Tuning a minibinder against a Leptolyngbya N-acetylmuramidase domain protein

The target was an N-acetylmuramidase domain-containing protein from Leptolyngbya sp. 'hensonii', and the sequence used may be just one domain of it.

Target sequence: MINVSVATIKAVVEVETSGGGFLPDGRPKILFEAHYFSYYTNHVYDDSHPNISSYSWNRSLYIGGAAEYNRLNQAIALNRTAALMSASWGLGQIMGDNFRAAGYANVEAFVKDMYESAGKQLQAMVNFIRANSLDDELRRQDWAGFANGYNGPAYRQNQYDLKLKAAYERFISRG

The site was made mostly of helices and loops. It included an aromatic group of His35, Tyr36, Tyr39 and Tyr40, a stretch carrying Trp57, Arg59 and Tyr62, a patch of Met95, Asp97 and Asn98, and a segment from Asn148 to Ala154.

Starting 74-residue minibinder: ERLLFSGPQPPTREFFRELRRQFREEYGEESDEFADADEDDPESFYEAFETGSERFREFFREQSRKYPRIFRVI

Predicted starting complex, target first:
């Protein structure tokens, strides 16, 4: 078991996913990454399906929310494994191609558990944090160190560490 | 082998300057593998990675473990 408090994990979740790993319709929250799909399919769909397959990173393609499933489902119809690997999933917003760091043998097993429950999503996030050696920062409540490792030094300017601290304090104040 | 960024927020110029600083600390101030990569154009790093020296690619592999939510080497 990771040696980090529940309040700490909830704080990371709140800042990363706006408070949950599921859409109102019960599906895991996702974000589809068209340039990963392009890479995993050797660019064969870049011309025919530019909304889901882009050689380059293209910020204008992101829809957000439930509508991201429109892109994911089109990609699944073309290449299911590549599509699942090319989206981020659930509470931790873990890319499907990171299934091993999340504690799974393959992307199908990972995604199945992302659908199953918030508890499974939380466990995958804990596994991911541990596999990337970020759990030590959380144990020490080193929010700046965690933000630096998880989001990189450039994301310090988005007040990520302050948001984590504030969320943590709210969770421990409720009890 | 490819360098891929993740998510809707681009890595900042400050992030790339820090990577360059770390690379030069490890491999010397005369190292210039970053000379062909434009800190204001993240896509230039894709091309630099593909054509770069082995030590440049190894550096990005190491950094991808440090910043797993920002980019991947796959």
């Amino acid at each position: 078991m990771i040696n980090v408090s529940v309040a700490t994990i909830k704080a990371v979740v709140e800042v990363e996913t706006s408070g949950g790993g599921f859409l109102p319709d019960g599906r895991p929250k996702i974000l589809f990454e068209a340039h990963y799909f392009s890479y995993y399919t050797n660019h064969v769909y870049d011309d025919s399906h530019p909304n889901i397959s882009s050689y380059s990173w293209n910020r204008s393609l992101y829809i957000g929310g439930a509508a991201e499933y429109n892109r994911l489902n089109q990609a699944i119809a073309l290449n299911r494994t590549a599509a699942l690997m090319s989206a981020s999933w659930g509470l931790g917003q873990i890319m499907g191609d990171n299934f091993r760091a999340a504690g799974y043998a393959n992307v199908e097993a990972f995604v199945k558990d992302m659908y199953e429950s918030a508890g499974k999503q939380l466990q995958a996030m804990v596994n991911f944090i541990r596999a990337n050696s970020l759990d030590d920062e959380l144990r020490r409540q080193d929010w700046a160190g965690f933000a630096n490792g998880y989001n990189g030094p450039a994301y310090r300017q988005n007040q990520y560490d302050l948001k984590l601290k504030a969320a943590y304090e709210r969770f421990i104040s409720r009890g | 082998e490819r360098l891929l960024f993740s998510g809707p927020q681009p890595p900042t110029r400050e992030f790339f300057r820090e990577l360059r600083r770390q690379f030069r600390e490890e491999y010397g101030e005369e190292s210039d593998e970053f000379a062909d990569a434009d800190e204001d154009d993240p896509e230039s790093f894709y091309e630099a990675f593909e054509t770069g020296s082995e030590r440049f690619r190894e550096f990005f592999r190491e950094q991808s473990r440090k910043y797993p939510r920002i980019f991947r080497v796959i």

Every structure and binding effect described here was computed, and none was measured. Each variant was built on the best design so far, called the reference, and compared with it. Substitutions always refer to the binder.

1. After p.Phe5Leu and p.Pro68Ile, the predicted interface was plausibly less stable. In the reference, binder Phe5, in the first strand, made a backbone hydrogen bond to target His35, while binder Pro68, in a loop, rested against target Phe128 and Asn132. The variant could not be placed reliably on the target, so its contacts were unknown. Losing an aromatic ring or the rigidity of proline could have mattered, but the effects could not be separated. The starting design remained the reference.

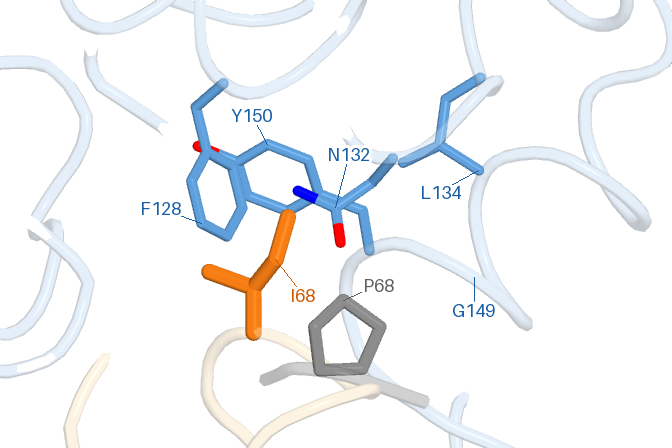
The p.Pro68Ile site near target Phe128, Asn132 and Tyr150, with the old side chain in gray, the new one in orange and target residues in blue. In every panel, a dashed line is a polar contact in that particular model; the discussion ignores those that don't recur across predictions.

2. Together, p.Arg2Tyr, p.Glu14Gln and p.Ile70Tyr weakened predicted binding. Binder Arg2 had lain against target Tyr39, Glu14 in the first helix had grazed target Gln157, and Ile70 in a loop had contacted target Asn151 and Gly152. Again, no trustworthy bound arrangement emerged. The bulky new rings may have been hard to accommodate, but no single substitution could be blamed, and all were dropped.

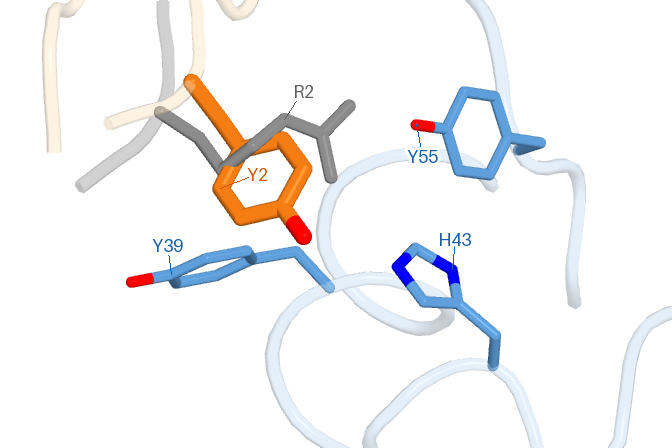
The p.Arg2Tyr site with target Tyr39, His43 and Tyr55.

3. For p.Ser6Val, the computed consequence for complex formation was a large gain. Binder Ser6, just after the first strand, had formed a hydrogen bond with target Tyr36, whereas valine packed against target Met95. A hydroxyl gives up water to make such a bond, so its net benefit can be small. A compact nonpolar group probably suited the neighboring methionine better. This variant became the reference.

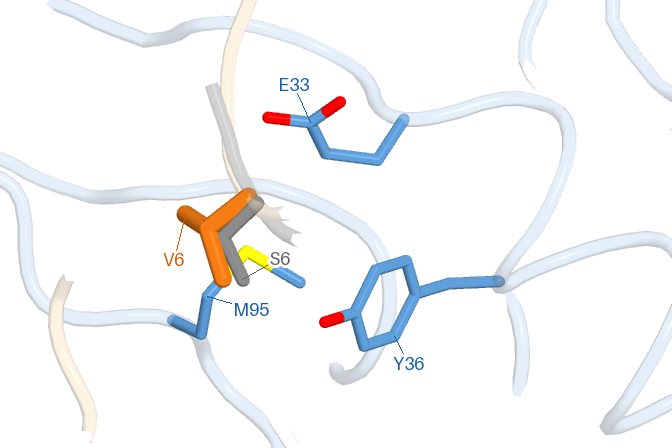
The p.Ser6Val site with target Glu33, Tyr36 and Met95.

4. With p.Glu43Asp in place, the target was predicted to be engaged about as well as by the reference. Binder Glu43, in the third helix, had leaned on target Trp57, which the shorter aspartate scarcely reached. Elsewhere, binder Thr12 gained a hydrogen bond to target Gln157. Either the changes offset each other or neither mattered much, and glutamate was retained.

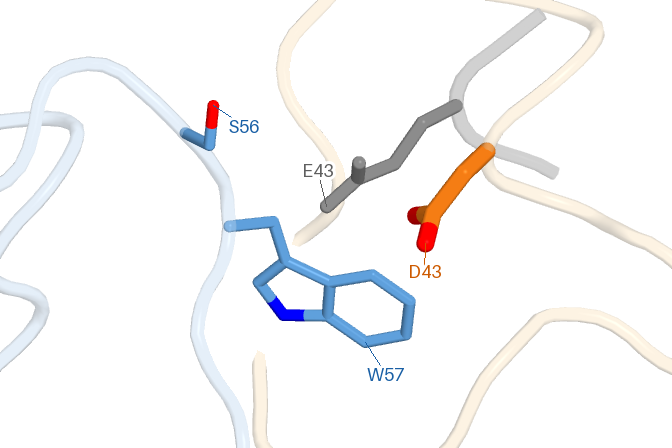
The p.Glu43Asp site with target Ser56 and Trp57.

5. The modelled interface after p.Leu4Glu, p.Pro10Glu and p.Tyr46Leu was plausibly far less stable. Binder Leu4 had nestled among target His35, Tyr36 and Tyr39. Glutamate there kept the His35 contact and the backbone bond to Tyr36, and bonded to the target Trp57 backbone, but no longer packed on either tyrosine. Binder Glu10 still touched Trp57 and replaced proline's packing on target Arg59 with a salt bridge, while Leu46, in the third helix, lost tyrosine's contact with Trp57. Binder Arg2 and Ile74 also lost interactions with target Tyr39. New polar bonds apparently could not repay the lost packing on aromatic rings, although the individual costs were unresolved. The variant was discarded.

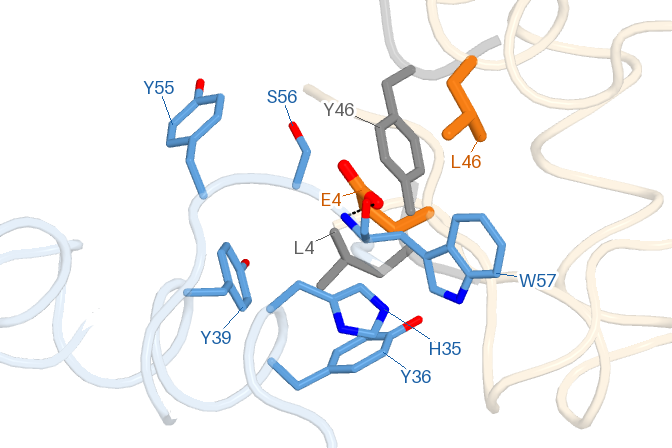
The p.Leu4Glu and p.Tyr46Leu sites with target His35, Tyr36, Tyr39 and Trp57.

6. Combining p.Glu43Val, p.Tyr67Trp and p.Ile74Ala greatly weakened predicted binding. Binder Val43 only brushed target Trp57. Binder Trp67 preserved tyrosine's packing on target Gly149, Gly152 and Pro153 and added hydrogen bonds to the backbone of target Asn148 and Gly149. At the binder's C terminus, Ile74 had covered target Tyr36, Tyr39 and Tyr40, but alanine held only Tyr39. Since shortening position 43 had been tolerated in variant 4, the loss of isoleucine's nonpolar bulk was a reasonable suspect, though it was not tested alone. None of these substitutions was kept.

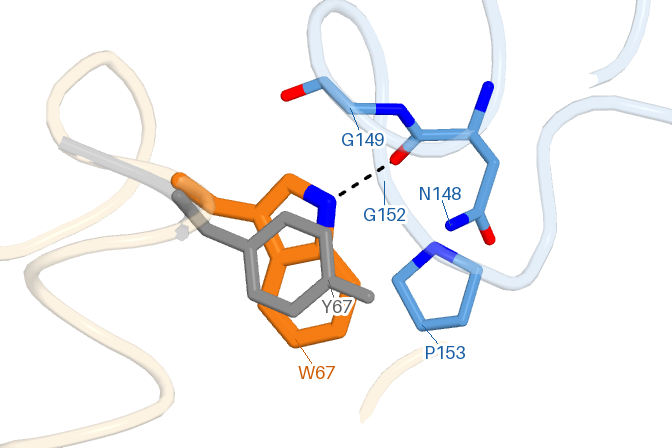
The p.Tyr67Trp site with target Asn148, Gly149, Gly152 and Pro153.

7. The pair p.Glu39Tyr and p.Phe60Leu brought a predicted gain in complex formation. Neither binder position, one in a loop and the other in the fourth helix, touched the target consistently before or after, and binder Pro68 actually lost its packing on target Phe128. The contacts did not explain the result, which might have reflected an effect on the binder's own fold. Both substitutions passed into the new reference.

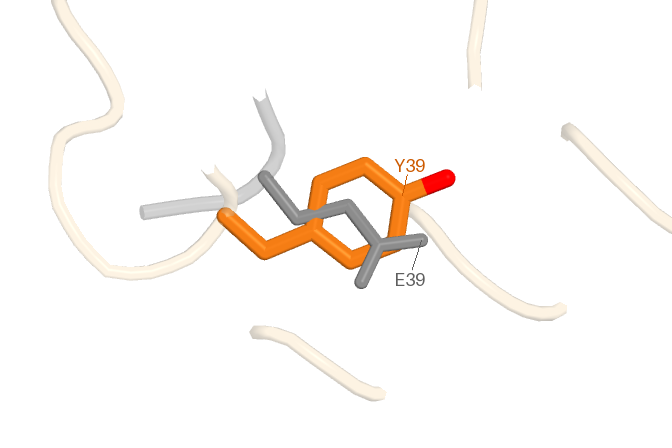
The p.Glu39Tyr site, with no target residue near enough to be drawn.

8. Carrying p.Gln22Met, the binder was expected to engage the target about as well as the reference did. Binder Gln22, in the first helix, had only skimmed target Pro153, and methionine found no lasting partner. Binder Tyr67 gained a hydrogen bond to target Asn148, while binder Pro8 lost its backbone bond to target Arg59. Added hydrophobicity seemed to offer little at this edge of the interface, and the reference stood.

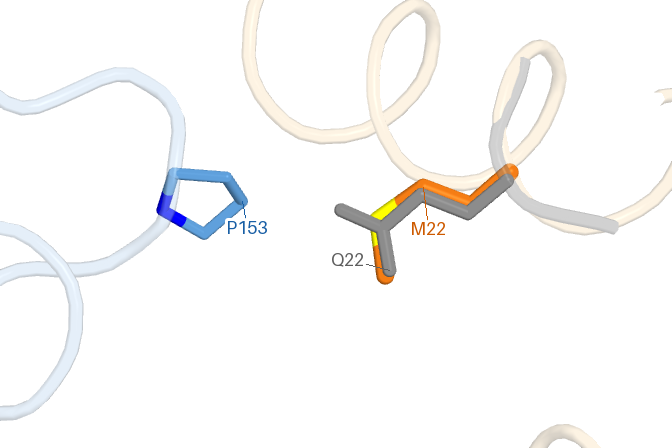
The p.Gln22Met site with target Pro153.

9. After p.Gln9Glu, the computed interface was plausibly as stable as before. Binder Gln9, in the loop following the first strand, had lightly touched target Trp57 and Arg59, and glutamate formed a salt bridge with that arginine. Surface charge pairs compete with water and often yield little, which may have been the case here. The substitution was not adopted.

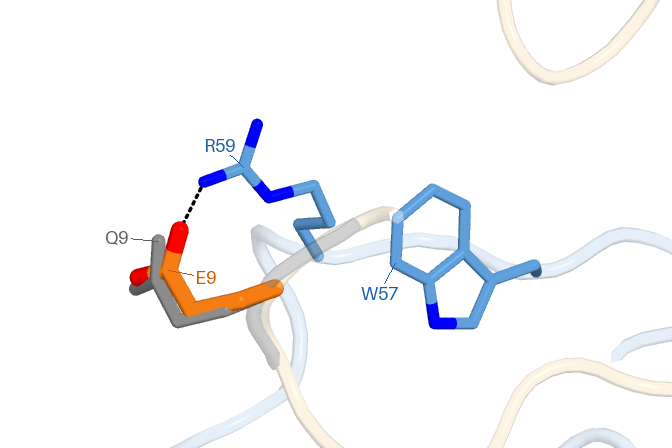
The p.Gln9Glu site with target Trp57 and Arg59.

10. Introducing p.Arg2Lys and p.Arg72Ile sharply weakened predicted binding. Binder Arg2 had packed on target Tyr39 and Tyr55 and bonded to the Tyr55 backbone, whereas lysine retained only Tyr39. Binder Arg72, in the second strand, had combined packing on target Tyr36 with a salt bridge to target Asp97 and a hydrogen bond to target Asn98. Isoleucine touched Tyr36 and Met95 but could serve neither polar partner. Arginine's flat, charged tip probably suited these mixed aromatic and polar surfaces, although the pairing left each position's share uncertain. Both arginines stayed.

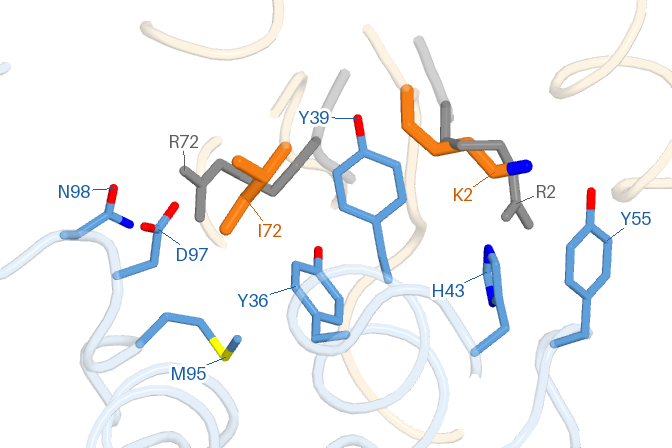
The p.Arg72Ile and p.Arg2Lys sites with target Tyr36, Tyr39, Tyr55, Met95, Asp97 and Asn98.

11. The predicted effect of p.Gln9Pro on complex formation was a large loss. Glutamine's light contacts with target Trp57 and Arg59 disappeared, as did binder Phe5's packing on Trp57 and the backbone bonds from binder Gly7 to target Tyr62 and from binder Pro8 to Arg59. Because glutamate had been tolerated here, the likelier problem was backbone geometry. Proline restricts the chain and may have pulled the neighboring residues out of alignment. The reference was unchanged.

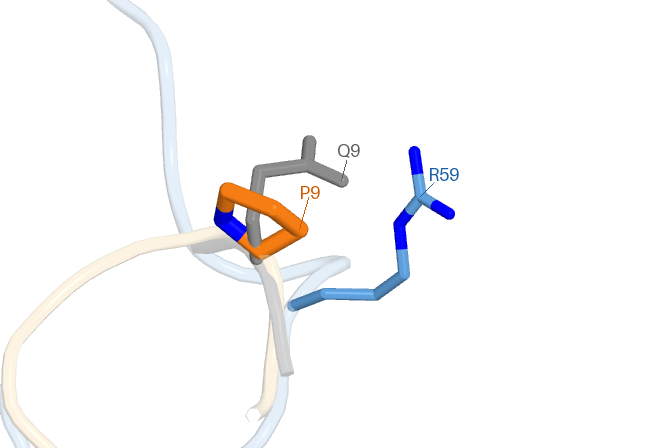
The p.Gln9Pro site with target Arg59.

12. With p.Phe45Leu, modelled engagement of the target roughly matched that of the reference. Neither side chain at this position in the binder's third helix made a persistent target contact, though binder Tyr67 lost its packing on target Gly149. Exchanging one nonpolar residue for another away from the interface appeared harmless but offered no advantage, so phenylalanine remained.

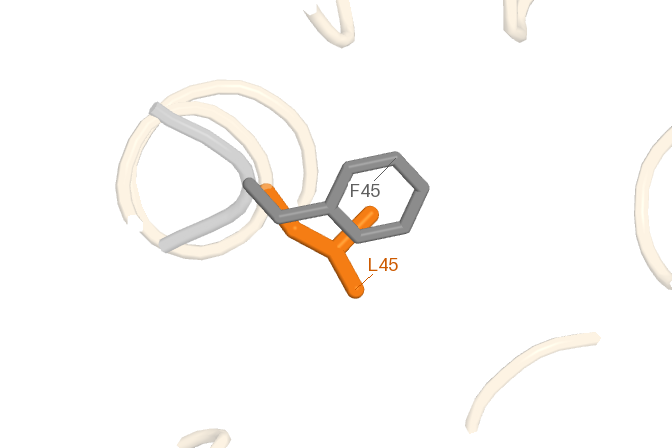
The p.Phe45Leu site, with no target residue within drawing range.

13. Following p.Leu4Val, the predicted interface was plausibly much less stable. Binder Val4 still touched target His35 and Tyr36, but lost leucine's reach to target Tyr39 and its backbone bond to Tyr36. Binder Arg72 also came away from Tyr36, and binder Pro8 lost its bond to target Arg59. Valine is shorter and branches closer to the backbone, so hydrophobicity alone seemed insufficient. Together with the glutamate in variant 5, this suggested a need for both nonpolar character and length. Leucine was kept.

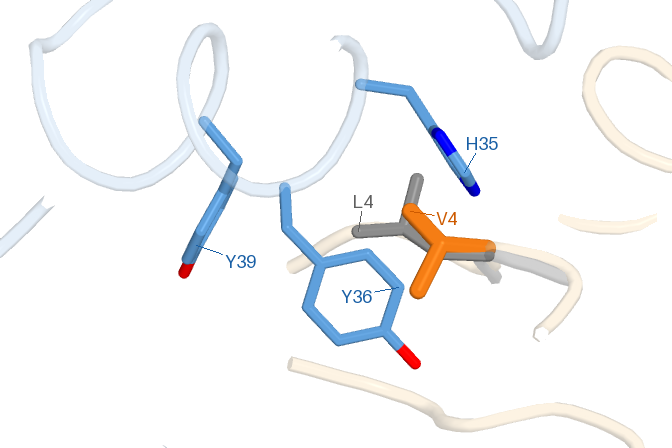
The p.Leu4Val site with target His35, Tyr36 and Tyr39.

14. The set p.Phe16Leu, p.Thr51Ser and p.Gln63Met improved predicted binding. These positions, in the binder's first, third and fourth helices, had no stable target contact in either design. Binder Phe5 gained a backbone hydrogen bond to target Tyr36, but that bond had also appeared in variant 5, so it was an incomplete explanation at best. The benefit was presumably indirect and could not be assigned to one substitution. The whole set was carried into the reference.

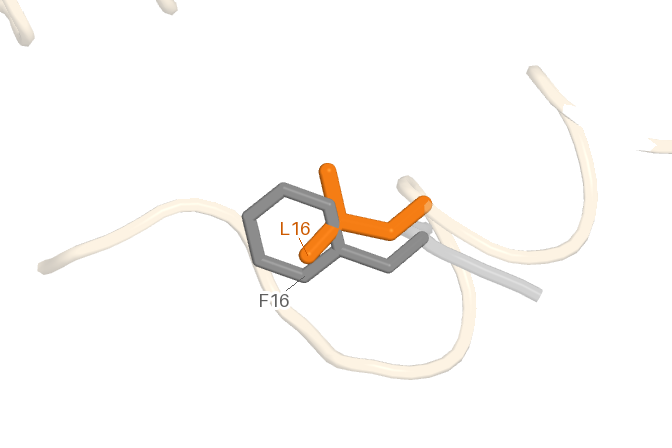
The p.Phe16Leu site, with no target residue close enough to appear.

15. For p.Glu50Asp with p.Ile70Asp, the computed result was a loss in complex formation. Binder Asp50, in the third helix, gave up glutamate's faint contact with target Tyr55. Binder Asp70, like isoleucine, only grazed target Asn151 and Gly152, but nearby binder Tyr67 lost target Gly149 and binder Pro68 lost target Asn132. An unpaired charge might have unsettled this loop, although the small direct changes left the cause unclear. Neither substitution was retained.

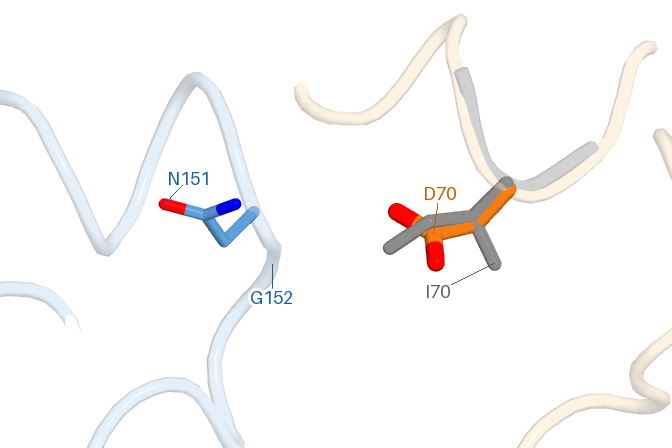
The p.Ile70Asp site with target Asn151 and Gly152.

The best design overall was variant 14, which carried p.Ser6Val, p.Phe16Leu, p.Glu39Tyr, p.Thr51Ser, p.Phe60Leu and p.Gln63Met. It was predicted to bind far better than the starting design, and its interface was modelled with confidence.

Final sequence: ERLLFVGPQPPTREFLRELRRQFREEYGEESDEFADADYDDPESFYEAFESGSERFREFLREMSRKYPRIFRVI

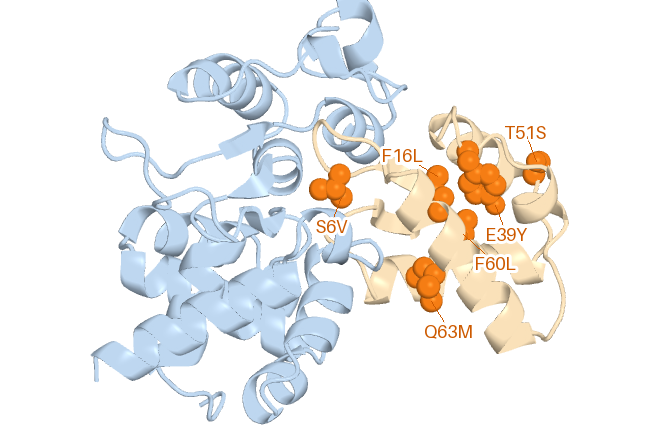
The whole final complex, with the target in pale blue, the binder in pale orange and side chains that differ from the start as orange spheres.

The predictions favored a binder that covered the target's aromatic group with nonpolar side chains of sufficient reach: leucine at binder position 4 and, less certainly, isoleucine at 74. They favored valine over serine at 6, although its contact with target Met95 was not among the main ones in the final model. Binder Phe5, Gly7 and Pro8 supplied backbone hydrogen bonds, while Phe5, Pro10, Glu43 and Tyr46 packed around target Trp57.

Arginine appeared preferable at binder position 2, against target Tyr39 and Tyr55, and at 72, against target Asp97 and Asn98. Binder Phe15, Glu18 and Tyr67 covered target Pro153, and binder Pro68 and Arg69 met target Phe128. Substitutions away from the interface could also help, for reasons the contacts did not reveal. The predictions argued against proline at binder position 9, a shorter side chain at 4 and, from combined substitutions only, acidic residues at 4 or 70 and the exchange of aromatic packing for extra polar bonds.